The target is a CheW-like domain-containing protein from Cyanophyceae, and the sequence may be a single domain of it. The binder is a helical minibinder of 64 residues.

Target: MSNSITVDRRFILTQVDRVTLVFPAHLVAETLLVERTRVLNLPFYDSAIAGCFHAGGKIVPLVSPAQFLGVQTNLMREFLTVVCLGESAEHLAGVGVLVDRLLGSRMGEKLFSMADSDRPTQEQLFEPKLFPKELFQPQRLHGLAA

Starting binder: MVEEAVREFLKFLKKLEELDADVSGLRRKMGGYFEDGLEYAEEHPPESEDMRELAEVLRRIMRR

Computed backbone of the complex, before any changes:
């Protein structure tokens, strides 16, 4: 065995309202806690684009999964929990996903093969396609001239 | 409403400039956001100080 579990079956569990949003660990670069006052408003995008923040010399766009999960989240908290996605996350590489809180990590062998009967919850696997690519197109500035 | 949206855009752009942040990733990721803004500002005569500043700030940011 070349020291790799050849499929990274580790998952990072997060909570978004009533949904447990489950990230394959290989998609995640890091998790951060960001002060809401450091989030810059990013006008002219769908409301799922929550803004951006400056970290390490870079500007990181922030997206909320709530509307695509059919739930609501509280973005008015003093600190926001951000799952920053890495280079394997396709069109979401370098994008931060807002979640309500981190719940921990788990090996995949038991995650989807048995429901946790002590904590019945709605679990959903995170995939980059949750956010359509069109989300990152600015809404038309020319329509604002009318 | 339009004036308010332009003001918010200008506020955001000025903040990016103050941070001296590397915006190259944001430009590539966010679908022509800065280019659309400059096109809009250049197609509309500067009727206010905010509109004049919008074009100037965008030109500076995009030169980098």
């Amino acid at each position: 065995m070349s020291n790799s579990i050849t499929v990274d079956r580790r998952f990072i569990l997060t909570q978004v309202d009533r949904v447990t949003l489950v990230f394959p660990a290989h998609l995640v670069a890091e998790t951060l806690l960001v002060e809401r006052t450091r989030v810059l408003n990013l006008p002219f995008y769908d409301s799922a684009i929550a803004g951006c923040f400056h970290a390490g010399g870079k500007i990181v766009p922030l997206v909320s999964p709530a509307q695509f999960l059919g739930v609501q989240t509280n973005l008015m908290r003093e600190f926001l929990t951000v799952v920053c996605l890495g280079e394997s996350a396709e069109h979401l590489a370098g994008v931060g996903v807002l979640v309500d809180r981190l719940l921990g990590s788990r090996m995949g062998e038991k995650l989807f093969s048995m429901a946790d009967s002590d904590r019945p919850t709605q679990e959903q696997l995170f995939e980059p396609k949750l956010f359509p690519k069109e989300l990152f197109q600015p809404q038309r500035l020319h329509g604002l001239a009318a | 409403m339009v004036e308010e949206a332009v003001r918010e855009f200008l506020k955001f752009l000025k903040k990016l400039e103050e941070l001296d942040a590397d915006v190259s990733g944001l430009r590539r990721k966010m679908g022509g956001y800065f280019e659309d803004g400059l096109e809009y500002a250049e197609e509309h005569p500067p009727e206010s100080e905010d509109m004049r500043e919008l074009a100037e700030v965008l030109r500076r940011i995009m030169r980098r």

The site on the target takes in the loop from L40 to Y45, strand residues C52, H54, I59 and P61, the stretch from E90 to V95, and the C-terminal region from F136 to A146. All structures and binding changes here are computed by a model, and none is measured.

The first variant carries K29E and E43K. Binder K29, in helix 2, hydrogen-bonds to the backbone of target H91 and A93 and rests against V95, while E43, in helix 3, hydrogen-bonds to target H142. For this binder, the pair is predicted to hinder binding severely. No reliable bound structure emerges. Glutamate cannot donate hydrogen bonds as lysine does and may be repelled by target E90, though either charge reversal could be responsible.

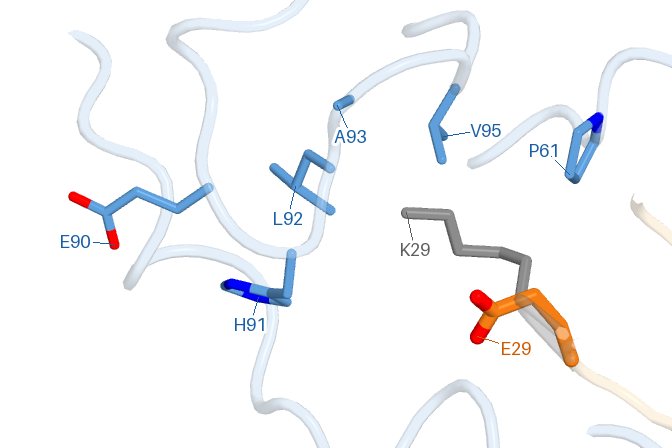
K29E laid onto the earlier pose near target E90, H91, A93 and V95, with the old side chain gray, the new one orange and target residues blue. Throughout, dashed lines are the polar contacts of just the one model drawn; the text goes by what most predictions agree on, which may be fewer bonds.

F12Y and K15H come next, both in helix 1. F12 lies against target L40, L42, P43 and C52, and K15 against L40. The binder bearing both is predicted to stick far worse than the best design so far, still the starting one. The model cannot place it with confidence. A hydroxyl may be costly in the nonpolar patch around position 12, but its effect is not separated from the histidine's.

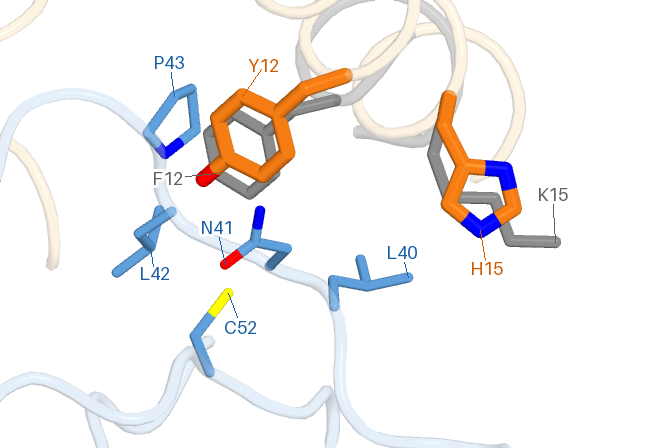
F12Y and K15H with target L40, N41, L42, P43 and C52.

Another variant combines F9L and M30L. F9, in helix 1, touches target P43, F44 and L141. M30, in the loop after helix 2, contacts target Y45, I49, P61 and F136, and its backbone hydrogen-bonds to Y45. Together the replacements decrease predicted affinity. The bound arrangement is uncertain. Leucine keeps both positions hydrophobic, so the loss may reflect shape at either one.

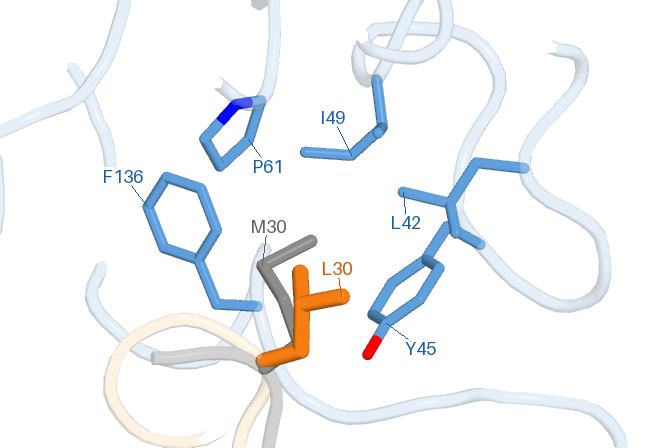
M30L with target L42, Y45, I49, P61 and F136.

L19A shortens a helix 1 side chain that leans on target H54. If it is introduced, the predicted verdict for binding is impairment. No dependable pose is found, but a lone methyl group probably cannot cover the histidine ring as leucine does.

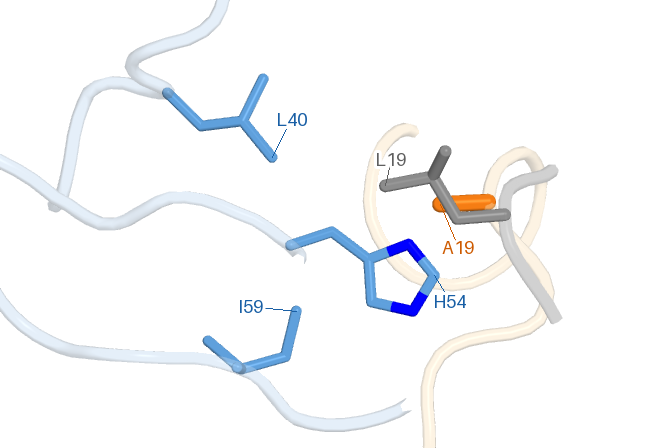
L19A with target L40, H54 and I59.

F12E and L16V alter the helix 1 residues that meet the target's L40, L42, P43 and C52 patch and its I59, respectively. For this binder, they are expected to hinder binding greatly. Again the model settles on no trustworthy complex. Burying a carboxylate among nonpolar groups is a likely cost, and the shorter valine may add to it.

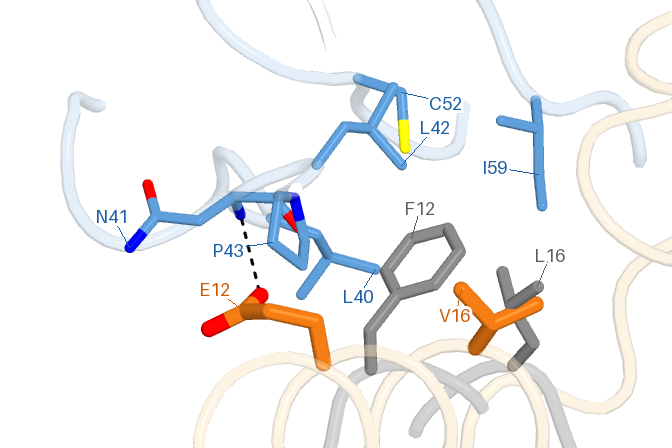
F12E and L16V with target L40, L42, P43, C52 and I59.

A5E and L16I also sit in helix 1, where A5 touches target F44 and L16 touches target I59. The binder bearing them is predicted to stick better than the best design so far, and both are carried forward. E5 keeps the F44 contact and forms a salt bridge with target R140, while I16 stays on I59. Binder G31 gains a backbone hydrogen bond with target F136, and binder Y40 loses target L141. The charge pair is a plausible contributor, though neither replacement is tried alone.

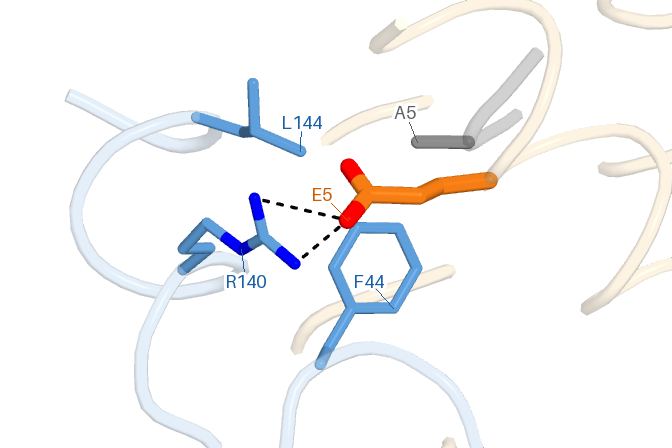
A5E with target F44, R140 and L144.

L26F enlarges a helix 2 residue that now rests on target I59 and P61. The change greatly increases predicted affinity, and this variant becomes the best design so far. F26 keeps I59 and reaches target L42. Its broad, nonpolar ring probably fills the space between the target's loop and strand more completely than leucine.

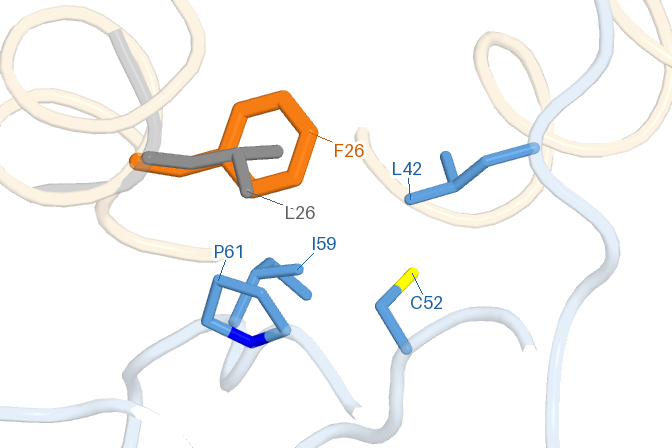
L26F with target L42, C52, I59 and P61.

M30R replaces the methionine nestled among target Y45, I49, P61 and F136. If it is introduced, the computed verdict is severe impairment. The binder shifts, R30 ends up close to the like-charged target K133, and binder K29 loses its hydrogen bond to target H91. The methionine's hydrophobic contacts disappear, suggesting that this pocket accommodates a charge poorly.

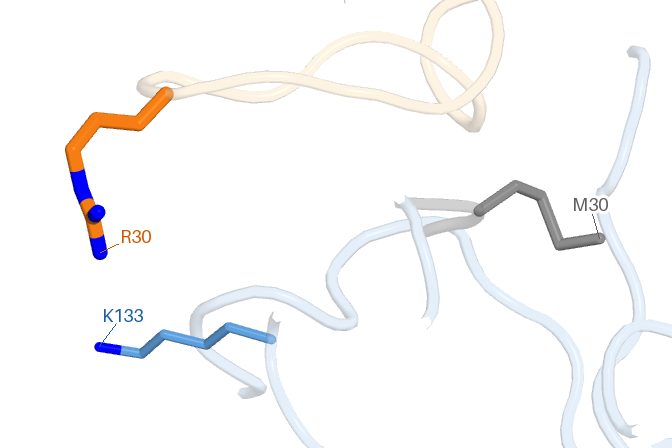
M30R near target K133, with the old binder laid onto the new pose.

The next variant has F26H and G37I. F26 contacts target L42 and I59, whereas G37, in helix 3, has no steady partner. For this binder, the pair is predicted to hinder binding heavily. H26 touches the same residues and I37 reaches target F44, but binder G31 and Y33 lose their hydrogen bonds to the target backbone. A polar ring may suit this greasy spot poorly, or the added bulk at 37 may displace its neighbours.

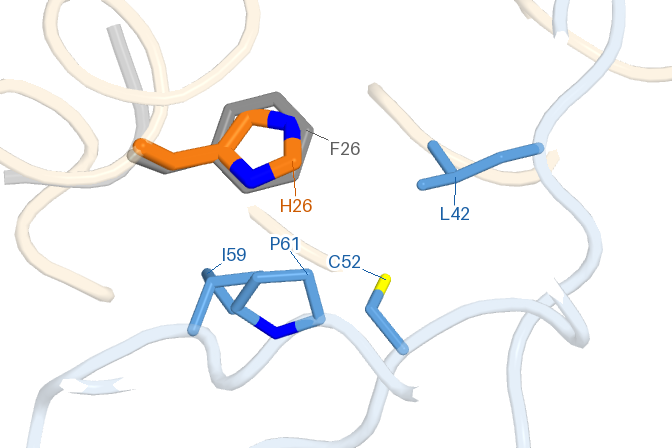
F26H with target L42, C52, I59 and P61.

K15Y and M30V change the lysine beside target L40 and the methionine in the Y45, I49, P61 and F136 pocket. The binder bearing both is modelled as sticking far worse than the best design so far. Y15 keeps L40 and adds target H54. V30 retains the backbone hydrogen bond to Y45 but none of the side-chain packing. Valine seems too short for the pocket, although the tyrosine may share the blame.

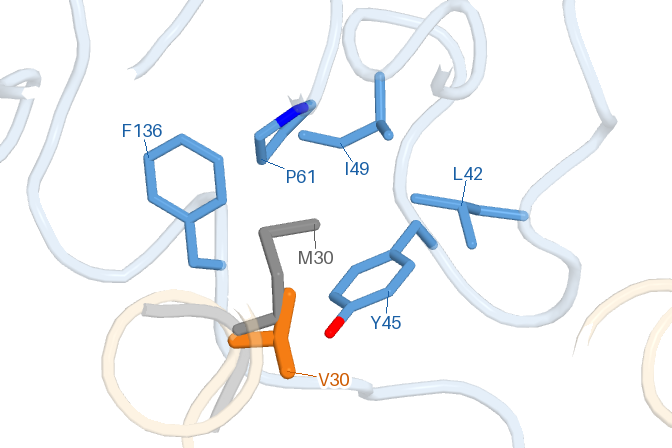
M30V with target L42, Y45, I49, P61 and F136.

K29R is paired with Y33L. K29 bonds to the backbone of target H91 and A93. Y33, in helix 3, lies against target L42, F44, Y45 and P138 and hydrogen-bonds to the P43 backbone. These changes leave predicted affinity about the same and are not kept. R29 still bonds to A93, and L33 still touches Y45 and P138. A smaller hydrophobic residue appears adequate at 33, at least alongside this arginine.

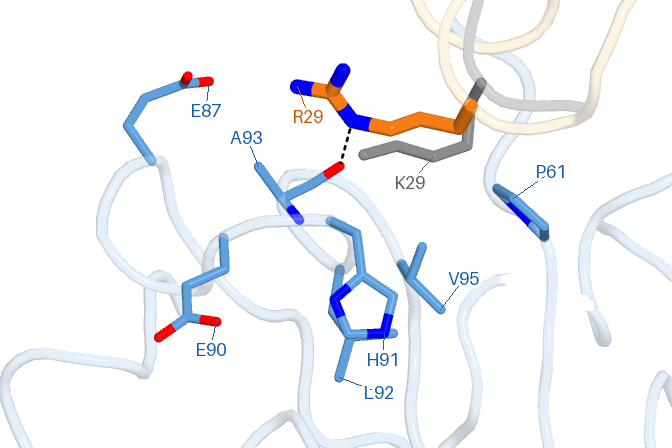
K29R with target E90, H91, A93 and V95.

K29T and Y33I revisit the same positions, with their hydrogen bonds to target H91, A93 and P43. If they are introduced, the predicted verdict is essentially no change, and the best design so far stands. T29 only grazes the target, while I33 contacts target F44, Y45, P138 and L141. The original hydrogen bonds therefore look dispensable, unless the isoleucine's packing offsets their loss.

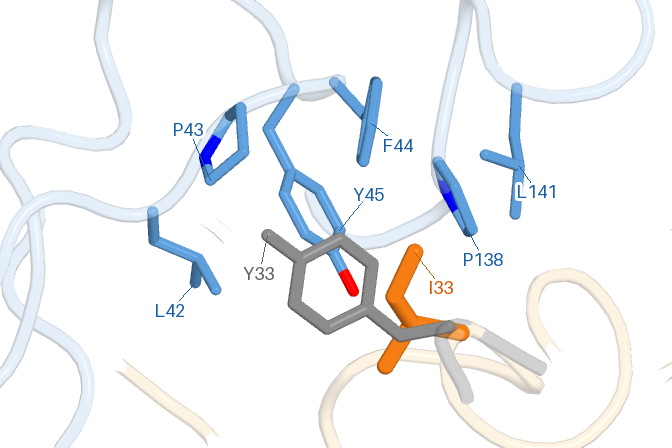
Y33I with target L42, P43, F44, Y45, P138 and L141.

Y40W and P45A replace binder residues in helix 3, neither of which has a steady target contact at this stage. For this binder, the pair is predicted to help binding, and both are carried forward. W40 lies against target F44, L141 and L144 and hydrogen-bonds to the L144 backbone. Binder H44 and M51 now reach target A146. The large indole probably helps hold the target's tail. A45 makes no steady contact, but removing proline could help indirectly by reshaping the helix end.

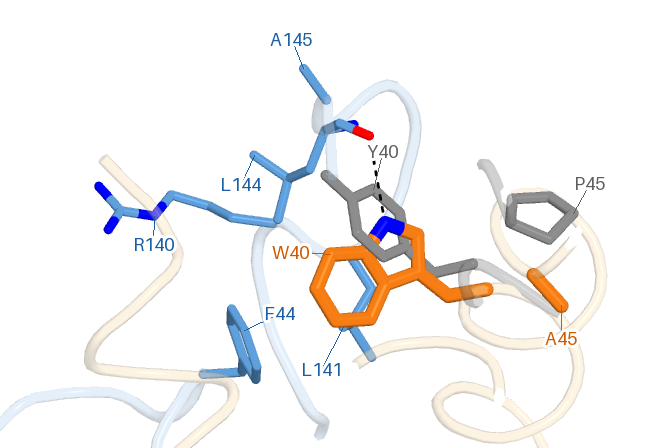
Y40W and P45A with target F44, L141, L144 and A145.

L19Y and F26Y put tyrosines in place of the leucine on target H54 and the phenylalanine on target L42, I59 and P61. The binder bearing them is expected to stick worse than the best design so far. Y19 stays on H54. Y26 gains a hydrogen bond to target Y45 but loses P61. The new bond may not repay the cost of burying a hydroxyl, or the larger residue at 19 may fit less well.

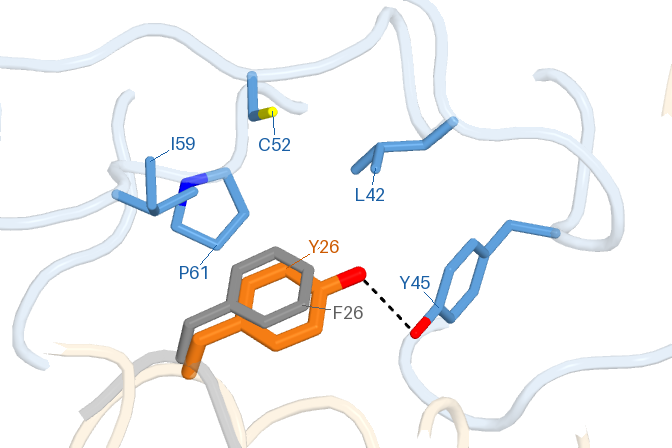
F26Y with target L42, Y45, I59 and P61.

K15L removes a charge from the helix 1 residue touching target L40. The change does not appreciably alter predicted affinity and is not kept. L15 makes the same contact, suggesting that the lysine's hydrocarbon stem already supplies what L40 needs.

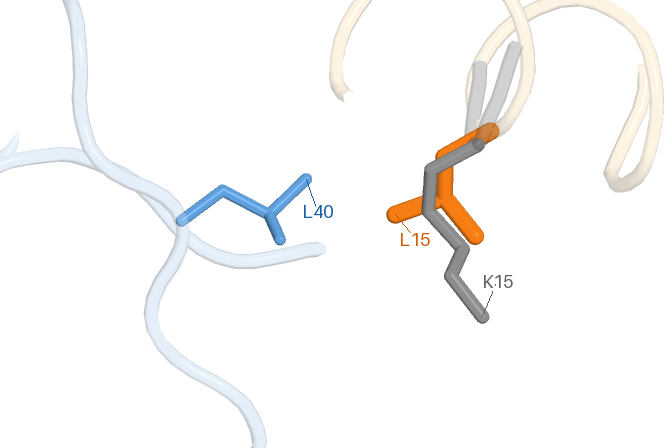
K15L beside target L40.

Y33K replaces the ring that now contacts target L42, Y45 and P138 and bonds to the P43 backbone. If it is introduced, the predicted verdict is major impairment. K33 retains only P138, and binder W40, H44 and M51 lose contacts with the target's tail. Since leucine and isoleucine are tolerated in their paired variants, the likely problem is a charge where nonpolar bulk is needed.

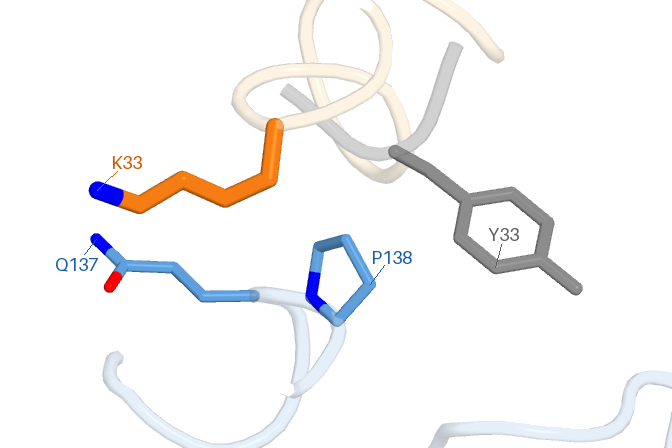
Y33K near target Q137 and P138, with the old binder laid onto the new pose.

K29W puts a large ring in place of the lysine that meets target H91, A93 and V95. For this binder, it is predicted to hinder binding sharply. W29 touches target P61, A93 and G94 and keeps the A93 hydrogen bond, but loses H91 and V95. Those losses hardly explain the result, because the threonine variant fares well enough with little contact here. The rigid indole may simply be too bulky.

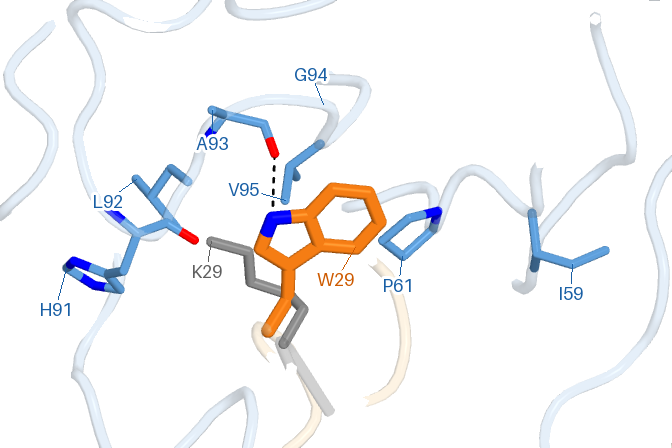
K29W with target P61, H91, A93, G94 and V95.

A21S and Y33R alter a loop alanine touching target I59 and the tyrosine on target L42, Y45 and P138. The binder bearing both is predicted to stick far worse than the best design so far. S21 merely brushes target H54 and G57, R33 keeps only P138, and binder F26 loses target L42. The resemblance to Y33K points toward the positive charge, though serine may contribute.

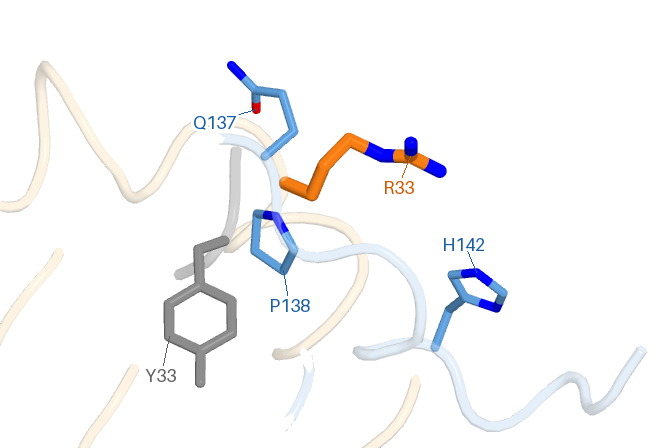
Y33R near target Q137, P138 and H142, with the old binder laid onto the new pose.

F26A removes the ring lying against target L42, I59 and P61. The change greatly decreases predicted affinity. A26 reaches only I59, and nearby binder K29 and M30 lose target V95 and F136, respectively. The ring probably both fills a hollow and helps seat its neighbours.

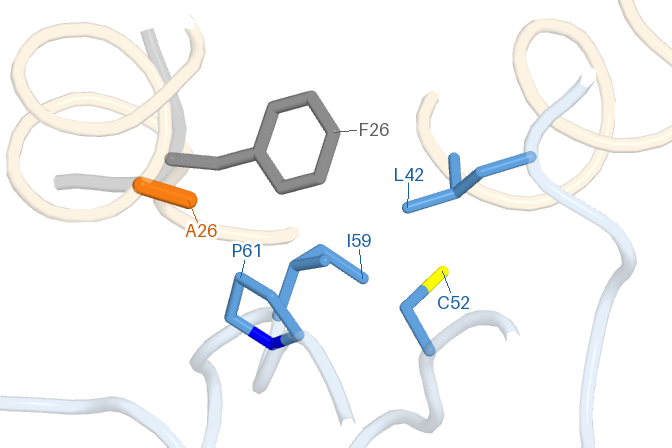
F26A with target L42, C52, I59 and P61.

The best design overall carries A5E, L16I, L26F, Y40W and P45A. It is predicted to bind far better than the starting binder, with a confidently modelled interface.

Final binder: MVEEEVREFLKFLKKIEELDADVSGFRRKMGGYFEDGLEWAEEHAPESEDMRELAEVLRRIMRR

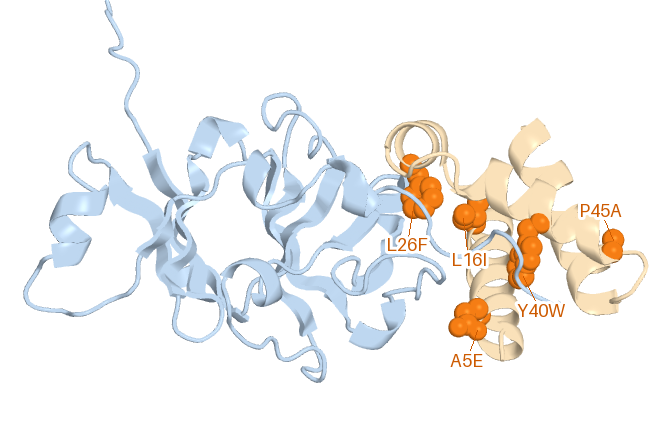
The whole final complex, with the target pale blue, the binder pale orange and side chains that differ from the start as orange spheres.

For this target, the predictions favor well-fitted hydrophobic side chains at the centre of the interface. The clearest preference is phenylalanine at binder position 26, against target L42, I59 and P61. Leucine and alanine do much worse there, and variants with polar rings also lose ground. Methionine is favored at 30, where it reaches target Y45, I49, P61 and F136. Position 33 needs nonpolar bulk near target Y45 and P138, with tyrosine, leucine and isoleucine all looking workable.

In helix 1, the predictions favor leucine at 19 against target H54 and, on evidence from paired replacements, phenylalanines at 9 and 12 along the target's L40 to F44 loop. Tryptophan at 40, against the target's tail, is favored together with alanine at 45. Glutamate at 5 is favored together with isoleucine at 16, although its salt bridge to target R140 is absent from the final model. There is more freedom at 15, which accepts lysine or leucine, and at 29, where arginine or threonine passes alongside a change at 33.

The predictions argue against positive charge at 30 or 33, alanine at 19 or 26, and tryptophan at 29. Less certainly, they also disfavor polar groups at 12 and glutamate at 29. An added hydrogen bond or contact does not by itself improve predicted binding when the hydrophobic centre fits less well.